The target is a group 1 truncated hemoglobin from an Oxalobacteraceae bacterium.

Target sequence: MRCFKQTTLRRWGRMLAAVALLAGCAATQSPATLYERLGGLPAITALVDKSVDRHVADPRTHHTFDGINLKALKASIVSQVCNASGGPCKYEGATMIEAHRELAITPLQFDVVIGHIRASLDELHVGAREQQELLQIILPMKPDIVGH

Starting binder sequence: MMFLGYLLANALHRLEKRRRRRGDRSRASRRLLRKGRSAMKQLRSYARSPDQDDPALRERVRRAVADAADEIQDYLA

Backbone model:
């Protein structure tokens, strides 16, 4: 009757082998998305909140925010960043060309936006790799935004 | 004005999608589409105007764009 204790240890051994096989299957798993490495929706929301607040406080840009629905603006940017970083959100807004056509956006205006994003990433202690990856998503938008 | 333009363009894009996908041809949605398009036209005209430094013009355009975006967003909510 007590021999079944030895049998239980063999079943433990098979469970460990199954875990090892699952660990081998996990080696084929995709790396964490930028969305996940940024800290998901809470972190993206904090980034967007801080970046927009920097524009509101900036003497070069603050005037253009008088009376704007900041909550709606932030929500739209959060959904865009969430989608672009590999998160679950849907971006239901216009293309960057469509949103900026005929607005004569200058390189300086774009660079101010990038500066505030960089400063916000630094303030939130985002890792250098994640900062670079996010900027590599945003910087290619420049030709779609500037000069139309 | 860049962020105002982005906000209004997104509101218009979402309203246009609702009208196509759900067949929303109501007078309210058509009125808002006209209002949003008119405000965008004003913003684009302002962006190319030599009078961009006129605070009264800037405020009128800002108000038209913000109001149109808010009304469309409220309608879609």
């Amino acid at each position: 009757m007590r021999c079944f204790k030895q049998t239980t240890l063999r079943r433990w051994g098979r469970m460990l082998a199954a875990v090892a096989l699952l660990a081998g299957c996990a080696a084929t798993q995709s790396p964490a998305t930028l969305y996940e490495r940024l800290g998901g929706l809470p972190a993206i929301t904090a980034l967007v909140d801080k970046s927009v607040d920097r524009h509101v406080a900036d003497p070069r840009t603050h005037h253009t925010f008088d009376g704007i629905n900041l909550k709606a603006l932030k929500a739209s940017i959060v959904s865009q960043v969430c989608n672009a970083s590999g998160g679950p959100c849907k971006y239901e807004g216009a293309t960057m060309i469509e949103a900026h056509r005929e607005l004569a956006i200058t390189p300086l205006q774009f660079d101010v936006v990038i500066g505030h994003i960089r400063a916000s990433l630094d303030e939130l202690h985002v890792g250098a790799r994640e900062q670079q990856e996010l900027l590599q998503i945003i910087l290619p938008m420049k030709p779609d935004i500037v000069g139309h | 004005m860049m962020f105002l333009g982005y906000l209004l363009a997104n509101a218009l894009h979402r309203l246009e999608k609702r009208r196509r996908r759900r067949g929303d041809r109501s007078r309210a949605s058509r009125r808002l589409l006209r209002k949003g398009r008119s405000a965008m036209k004003q913003l684009r005209s302002y962006a190319r105007s030599p009078d961009q430094d006129d605070p009264a013009l800037r405020e009128r355009v800002r108000r038209a764009v913000a109001d149109a975006a808010d009304e469309i967003q409220d309608y879609l909510a």

All structures and changes in binding described here are computed, and none has been tested by experiment.

## Variant 1: Leu43 and Arg44

With tyrosine in place of both Leu43 and Arg44 on helix 2, the binder is predicted to bind much more weakly. Originally, Leu43 rests against target Leu103, while Arg44 touches target Glu102 and hydrogen-bonds to the backbone of Arg101. The rings may be too bulky here, but the variant cannot be placed reliably, and neither mutation can be singled out.

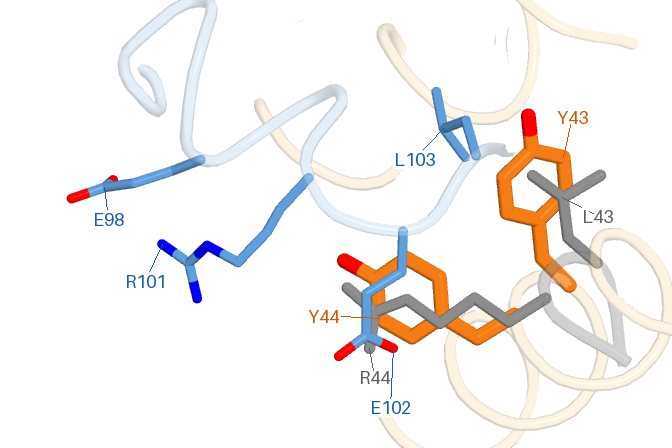
Tyrosines (orange) replace binder Leu43 and Arg44 (gray) near target Arg101, Glu102 and Leu103 (blue). Here and below, any dashes link polar atoms that lie close in one sampled model; the text counts only contacts that most of the models share.

## Variant 2: Gln73

Arginine in place of Gln73 on helix 3 leaves predicted affinity about the same. Either side chain only grazes target Asn69 and Ala72, so the added charge probably has little to act on. The starting design is retained.

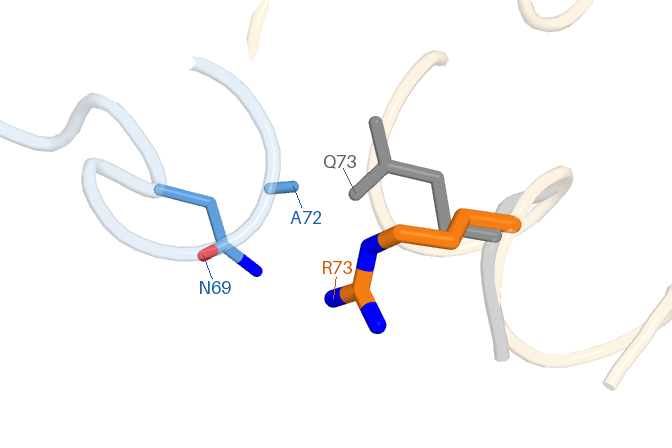
Arginine replaces binder Gln73 near target Asn69 and Ala72.

## Variant 3: Met2 and Gln73

Serine in place of Met2, with lysine in place of Gln73, makes the modelled interaction much weaker. Met2, on helix 1, nestles among target His100, Ile105 and Val113, where a small polar serine would fill little space. That loss is the likelier cause, since position 73 tolerates arginine, but the mutations are not separated and the variant has no dependable bound structure.

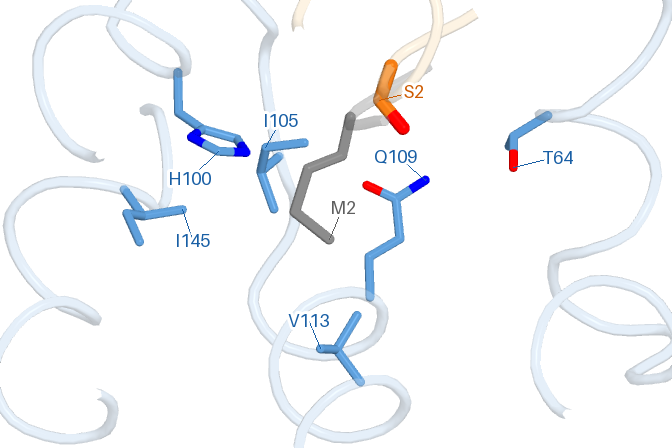
Serine replaces binder Met2 near target His100, Ile105 and Val113.

## Variant 4: Glu59

With aspartate in place of Glu59 on helix 3, predicted affinity rises. The side chain shortens and keeps its charge. Neither residue touches the target consistently, so contacts do not explain the gain. Asp59 is carried forward.

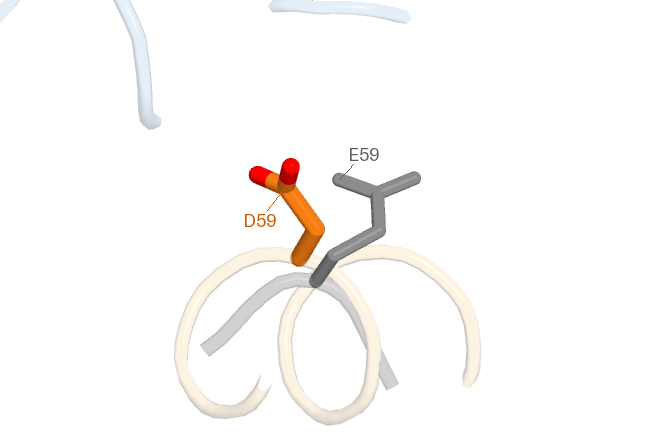
Aspartate replaces binder Glu59, with no target residue nearby.

## Variant 5: Asp70

Glutamate in place of Asp70 on helix 3 makes little difference to predicted affinity. The longer side chain turns a glancing contact with target Asn69 into a hydrogen bond, whose value may be offset by competition with water. Asp70 stays.

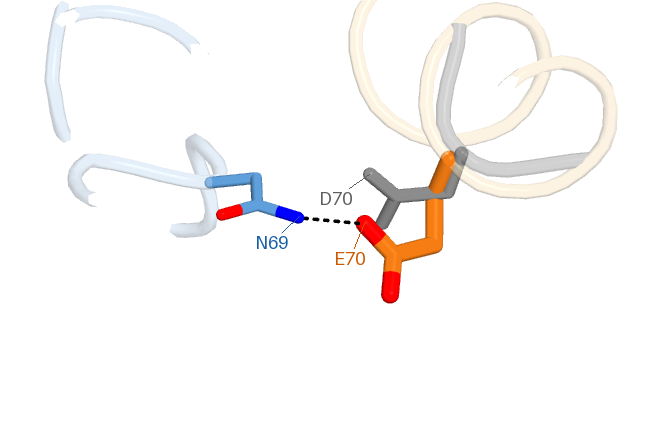
Glutamate replaces binder Asp70 beside target Asn69.

## Variant 6: Tyr6 and Ala47

With histidine in place of Tyr6 and glutamine in place of Ala47, predicted affinity falls sharply. Tyr6, on helix 1, lies against target Leu73, Ser76, Ile77 and Met96, and hydrogen-bonds to Gln80 and the Ser76 backbone. The smaller histidine makes only a hydrogen bond to Ser76. On helix 2, Gln47 preserves the contact with target Leu103 and adds a bond to its backbone. Lost tyrosine packing is thus the more plausible cause, though it is not isolated.

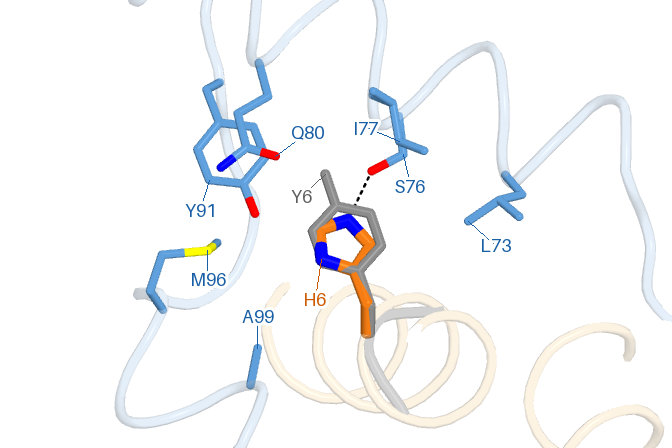
Histidine replaces binder Tyr6 near target Leu73, Ser76, Ile77, Gln80 and Met96.

## Variant 7: His13 and Arg14

Glutamate in place of His13 and glutamine in place of Arg14, both on helix 1, leave the modelled interaction about as strong as before. Glu13 lies against target Gly93 and Ala94, as histidine does. Gln14 settles against target Glu92, which also gains a salt bridge with binder Arg21. These contacts bring no evident benefit, and neither mutation is kept.

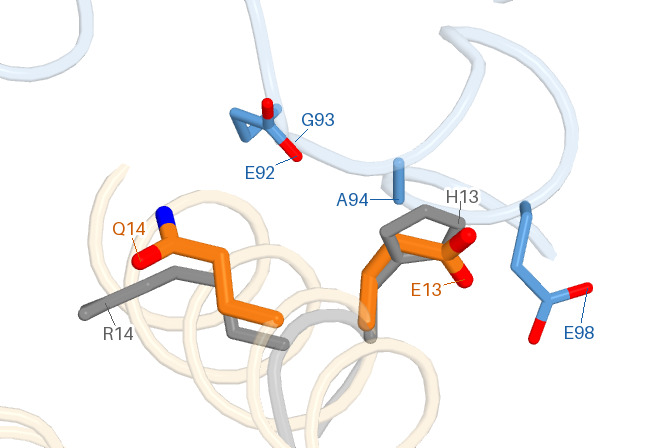
Glutamate and glutamine replace binder His13 and Arg14 near target Glu92, Gly93 and Ala94.

## Variant 8: Arg60

A binder with alanine in place of Arg60 on helix 3 is predicted to bind more tightly. Neither residue has a lasting target contact. A salt bridge appears between binder Arg48 and target Glu102, but it need not be the cause, and the effect is presumably indirect. Ala60 joins Asp59 in the best design so far.

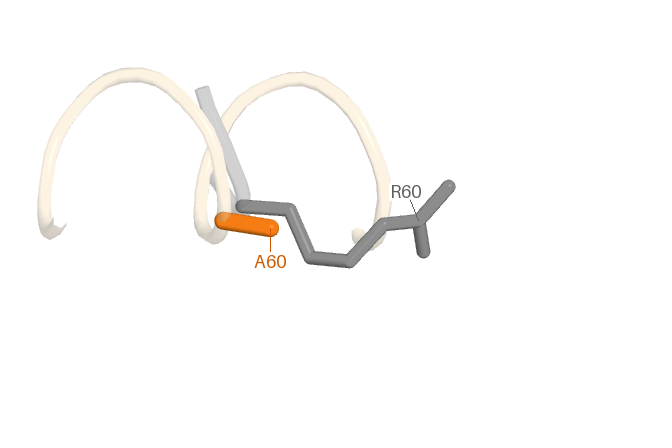
Alanine replaces binder Arg60, with no target residue nearby.

## Variant 9: Ala47

With tyrosine in place of Ala47, predicted affinity is much lower. Alanine's methyl group sits against target Leu103, probably leaving too little room for a rigid ring. The variant yields no trustworthy complex in which to check this.

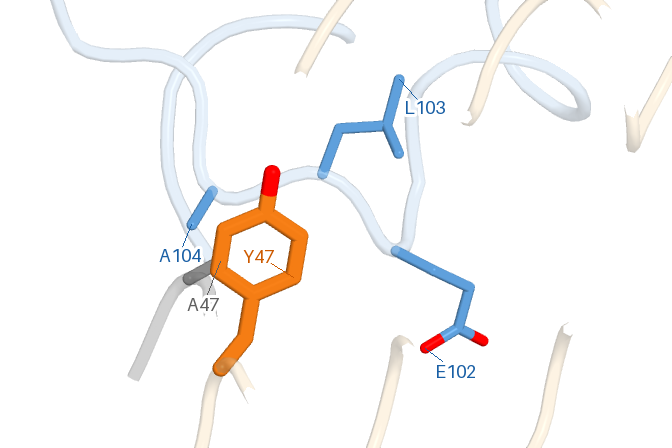
Tyrosine replaces binder Ala47 near target Glu102, Leu103 and Ala104.

## Variant 10: Asn10 and Arg14

Threonine in place of Asn10 and alanine in place of Arg14 greatly weaken the modelled interaction. Asn10, on helix 1, hydrogen-bonds to target Tyr91 and the Ala94 backbone, whereas Thr10 retains only the packing against Gly93. Ala14 scarcely reaches target Glu92, and binder Arg62 loses its bond to the backbone of target Asp66. A looser hold on the loop from Tyr91 to Ala94 may be responsible, and either mutation could contribute.

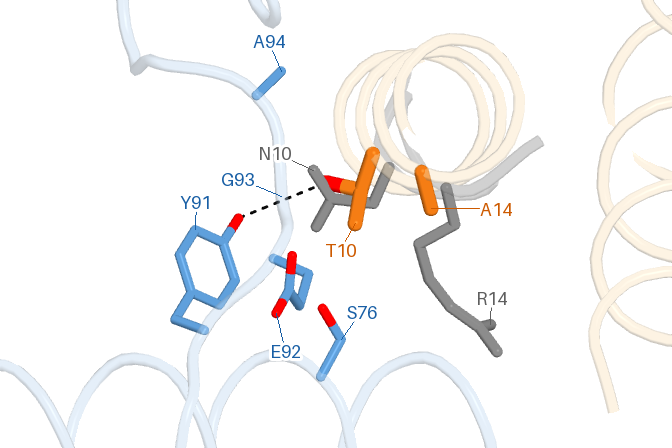
Threonine and alanine replace binder Asn10 and Arg14 near target Tyr91, Glu92, Gly93 and Ala94.

## Variant 11: Gln52

Arginine in place of Gln52, in a binder loop, has no clear effect on predicted affinity and is not kept. Neither residue engages the target steadily. The salt bridge from binder Arg48 to target Glu102 disappears, suggesting that it contributes little.

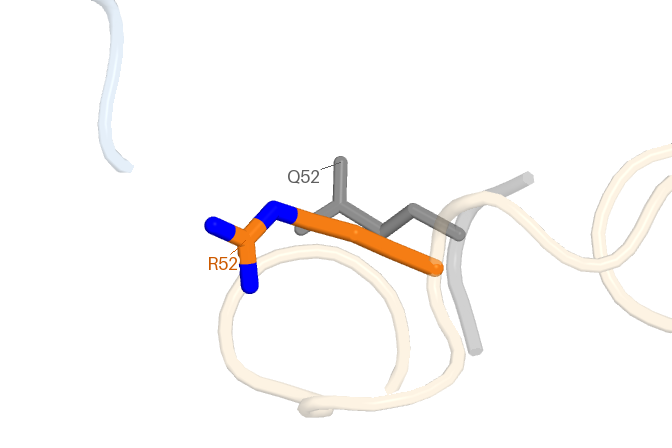
Arginine replaces binder Gln52, with no target residue nearby.

## Variant 12: Asp70

With asparagine in place of Asp70, predicted affinity holds steady. The neutral amide only brushes target Gly67 and Asn69, while binder Leu4 shifts its contact from target Ile68 to Thr64. Negative charge seems unnecessary at position 70, but removing it offers no advantage, so aspartate remains.

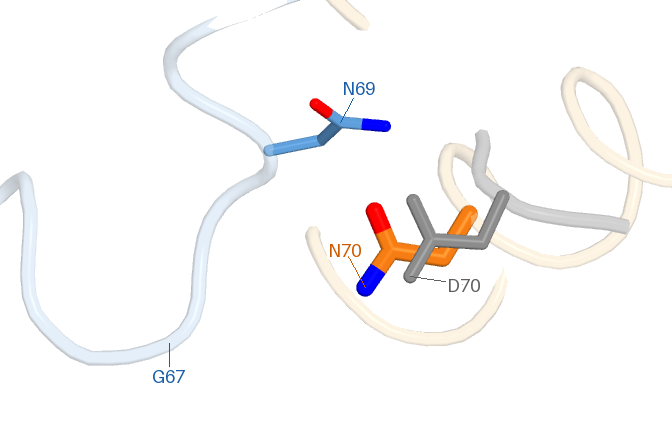
Asparagine replaces binder Asp70 near target Gly67 and Asn69.

## Variant 13: Leu32 and Arg58

With alanine in place of Leu32 and phenylalanine in place of Arg58, the modelled interaction gets stronger. On helix 3, Arg58 touches target His63, while the flat phenylalanine ring covers Thr64 as well. Elsewhere, binder Met1 meets target Leu103, and binder Met2 exchanges target Gln109 for the nonpolar Phe110 and Ile145. Better packing may explain the gain, although position 32 on helix 2, which has no regular target contact, could act indirectly. Both mutations are carried forward.

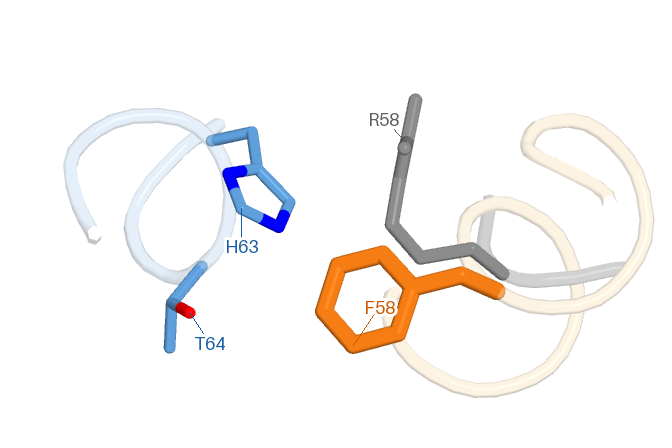
Phenylalanine replaces binder Arg58 beside target His63 and Thr64.

## Variant 14: Asn10 and Arg14

Threonine in place of Asn10, now with glutamine in place of Arg14, roughly matches the best design so far in predicted affinity. Thr10 loses the hydrogen bond to target Tyr91 but keeps the one to the Ala94 backbone, and Gln14, like arginine, skims target Glu92. The contrast with variant 10 suggests that the backbone bond matters, although both residue 14 and the parent design differ. Neither mutation is adopted.

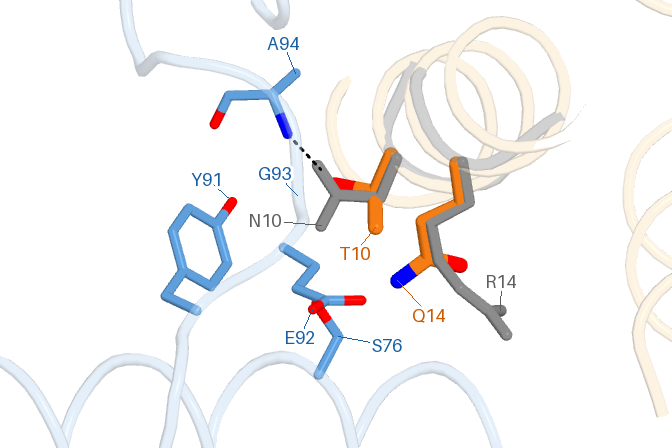
Threonine and glutamine replace binder Asn10 and Arg14 near target Tyr91, Glu92, Gly93 and Ala94.

## Variant 15: Ala66

Leucine in place of Ala66 on helix 3 lowers predicted affinity. Leucine presses against target Gly67 and Ile68, which alanine hardly reaches. However, binder Leu4 and Arg62 lose contact with target Thr64, and Arg62 loses its bond to the backbone of target His63. The extra bulk may push neighboring parts of the interface apart.

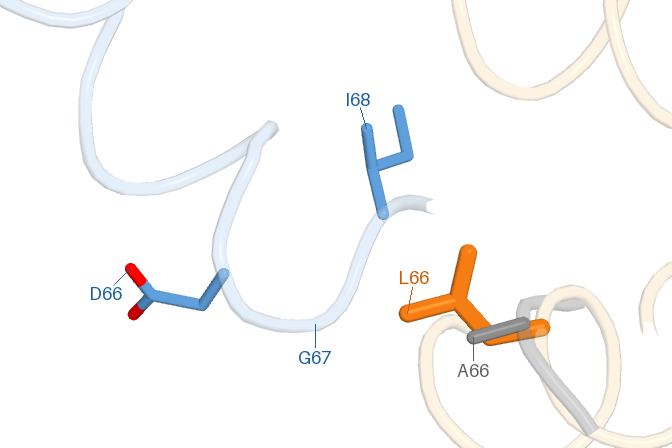
Leucine replaces binder Ala66 near target Asp66, Gly67 and Ile68.

## Variant 16: His13

Glutamate in place of His13, this time alone, leaves predicted affinity essentially unchanged. Contact with target Gly93 and Ala94 persists, as in variant 7, so it apparently does not require a ring. Binder Arg44 gains a salt bridge with target Glu98 without evident benefit, and His13 is retained.

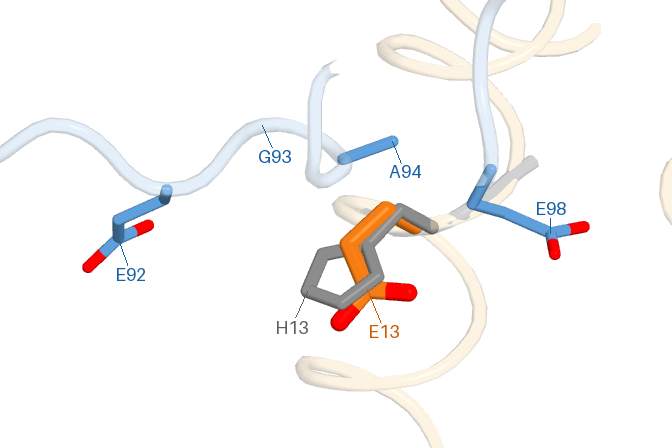
Glutamate replaces binder His13 near target Gly93, Ala94 and Glu98.

## Variant 17: Leu7

With isoleucine in place of Leu7 on helix 1, the variant is predicted to bind about as tightly as before. Isoleucine, branched closer to the backbone, keeps contact with target Leu73 but gives up Ile68 and Ala72. Binder Gln73 also loses a hydrogen bond to target Asn69. These lost contacts appear dispensable, but without a gain Leu7 stays.

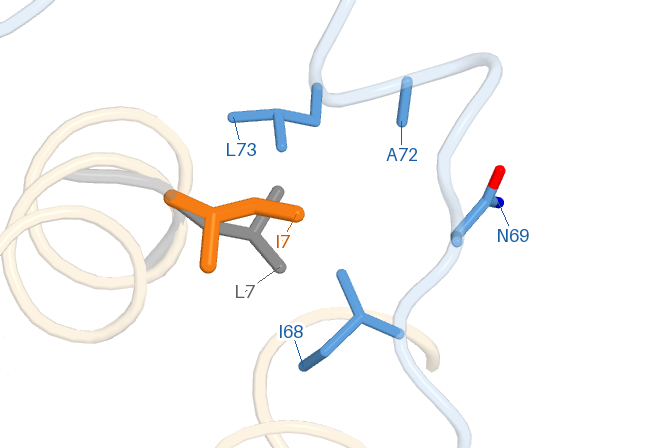
Isoleucine replaces binder Leu7 near target Ile68, Ala72 and Leu73.

## The final design

The best design overall is variant 13, with alanine in place of Leu32, phenylalanine in place of Arg58, aspartate in place of Glu59 and alanine in place of Arg60. It is predicted to bind much more tightly than the starting design, and its interface is modelled with confidence.

Final binder sequence: MMFLGYLLANALHRLEKRRRRRGDRSRASRRALRKGRSAMKQLRSYARSPDQDDPALFDAVRRAVADAADEIQDYLA

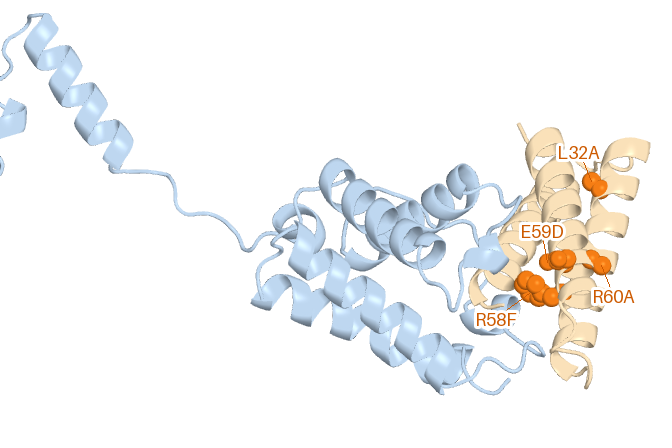
The final complex shows the target in pale blue and the binder in pale orange, with mutated side chains as orange spheres.

## What this target wants from a binder

The predictions favor a nonpolar face on helix 1. Binder Met2 reaches target Ile105, Phe110, Val113 and Ile145, while binder Phe3, never varied, meets target His55, Phe65 and Leu73. Position 6 appears to suit a large ring with a hydroxyl for target Gln80, and position 7 accepts leucine or isoleucine. At position 10, a polar side chain that bonds to the backbone of target Ala94 seems preferred. Positions 13 and 14 tolerate glutamate and glutamine, respectively.

On helix 2, the models favor aliphatic Leu43 and small Ala47 against target Leu103, with Arg44 bonded to the target backbone. On helix 3, they favor aromatic Phe58 against target His63 and Thr64, tested only together with Ala32, and retain the backbone bonds of binder Arg62. Binder Asp59 and Ala60 raise predicted affinity without steady contacts.

The predictions argue against tyrosine at 47 or at 43 and 44 together, leucine at 66, and Thr10 paired with Ala14. Smaller polar residues at 2 and 6 also look unfavorable, though each is tested only alongside another mutation. An extra hydrogen bond or salt bridge at the edge of the interface is no assurance of higher predicted affinity.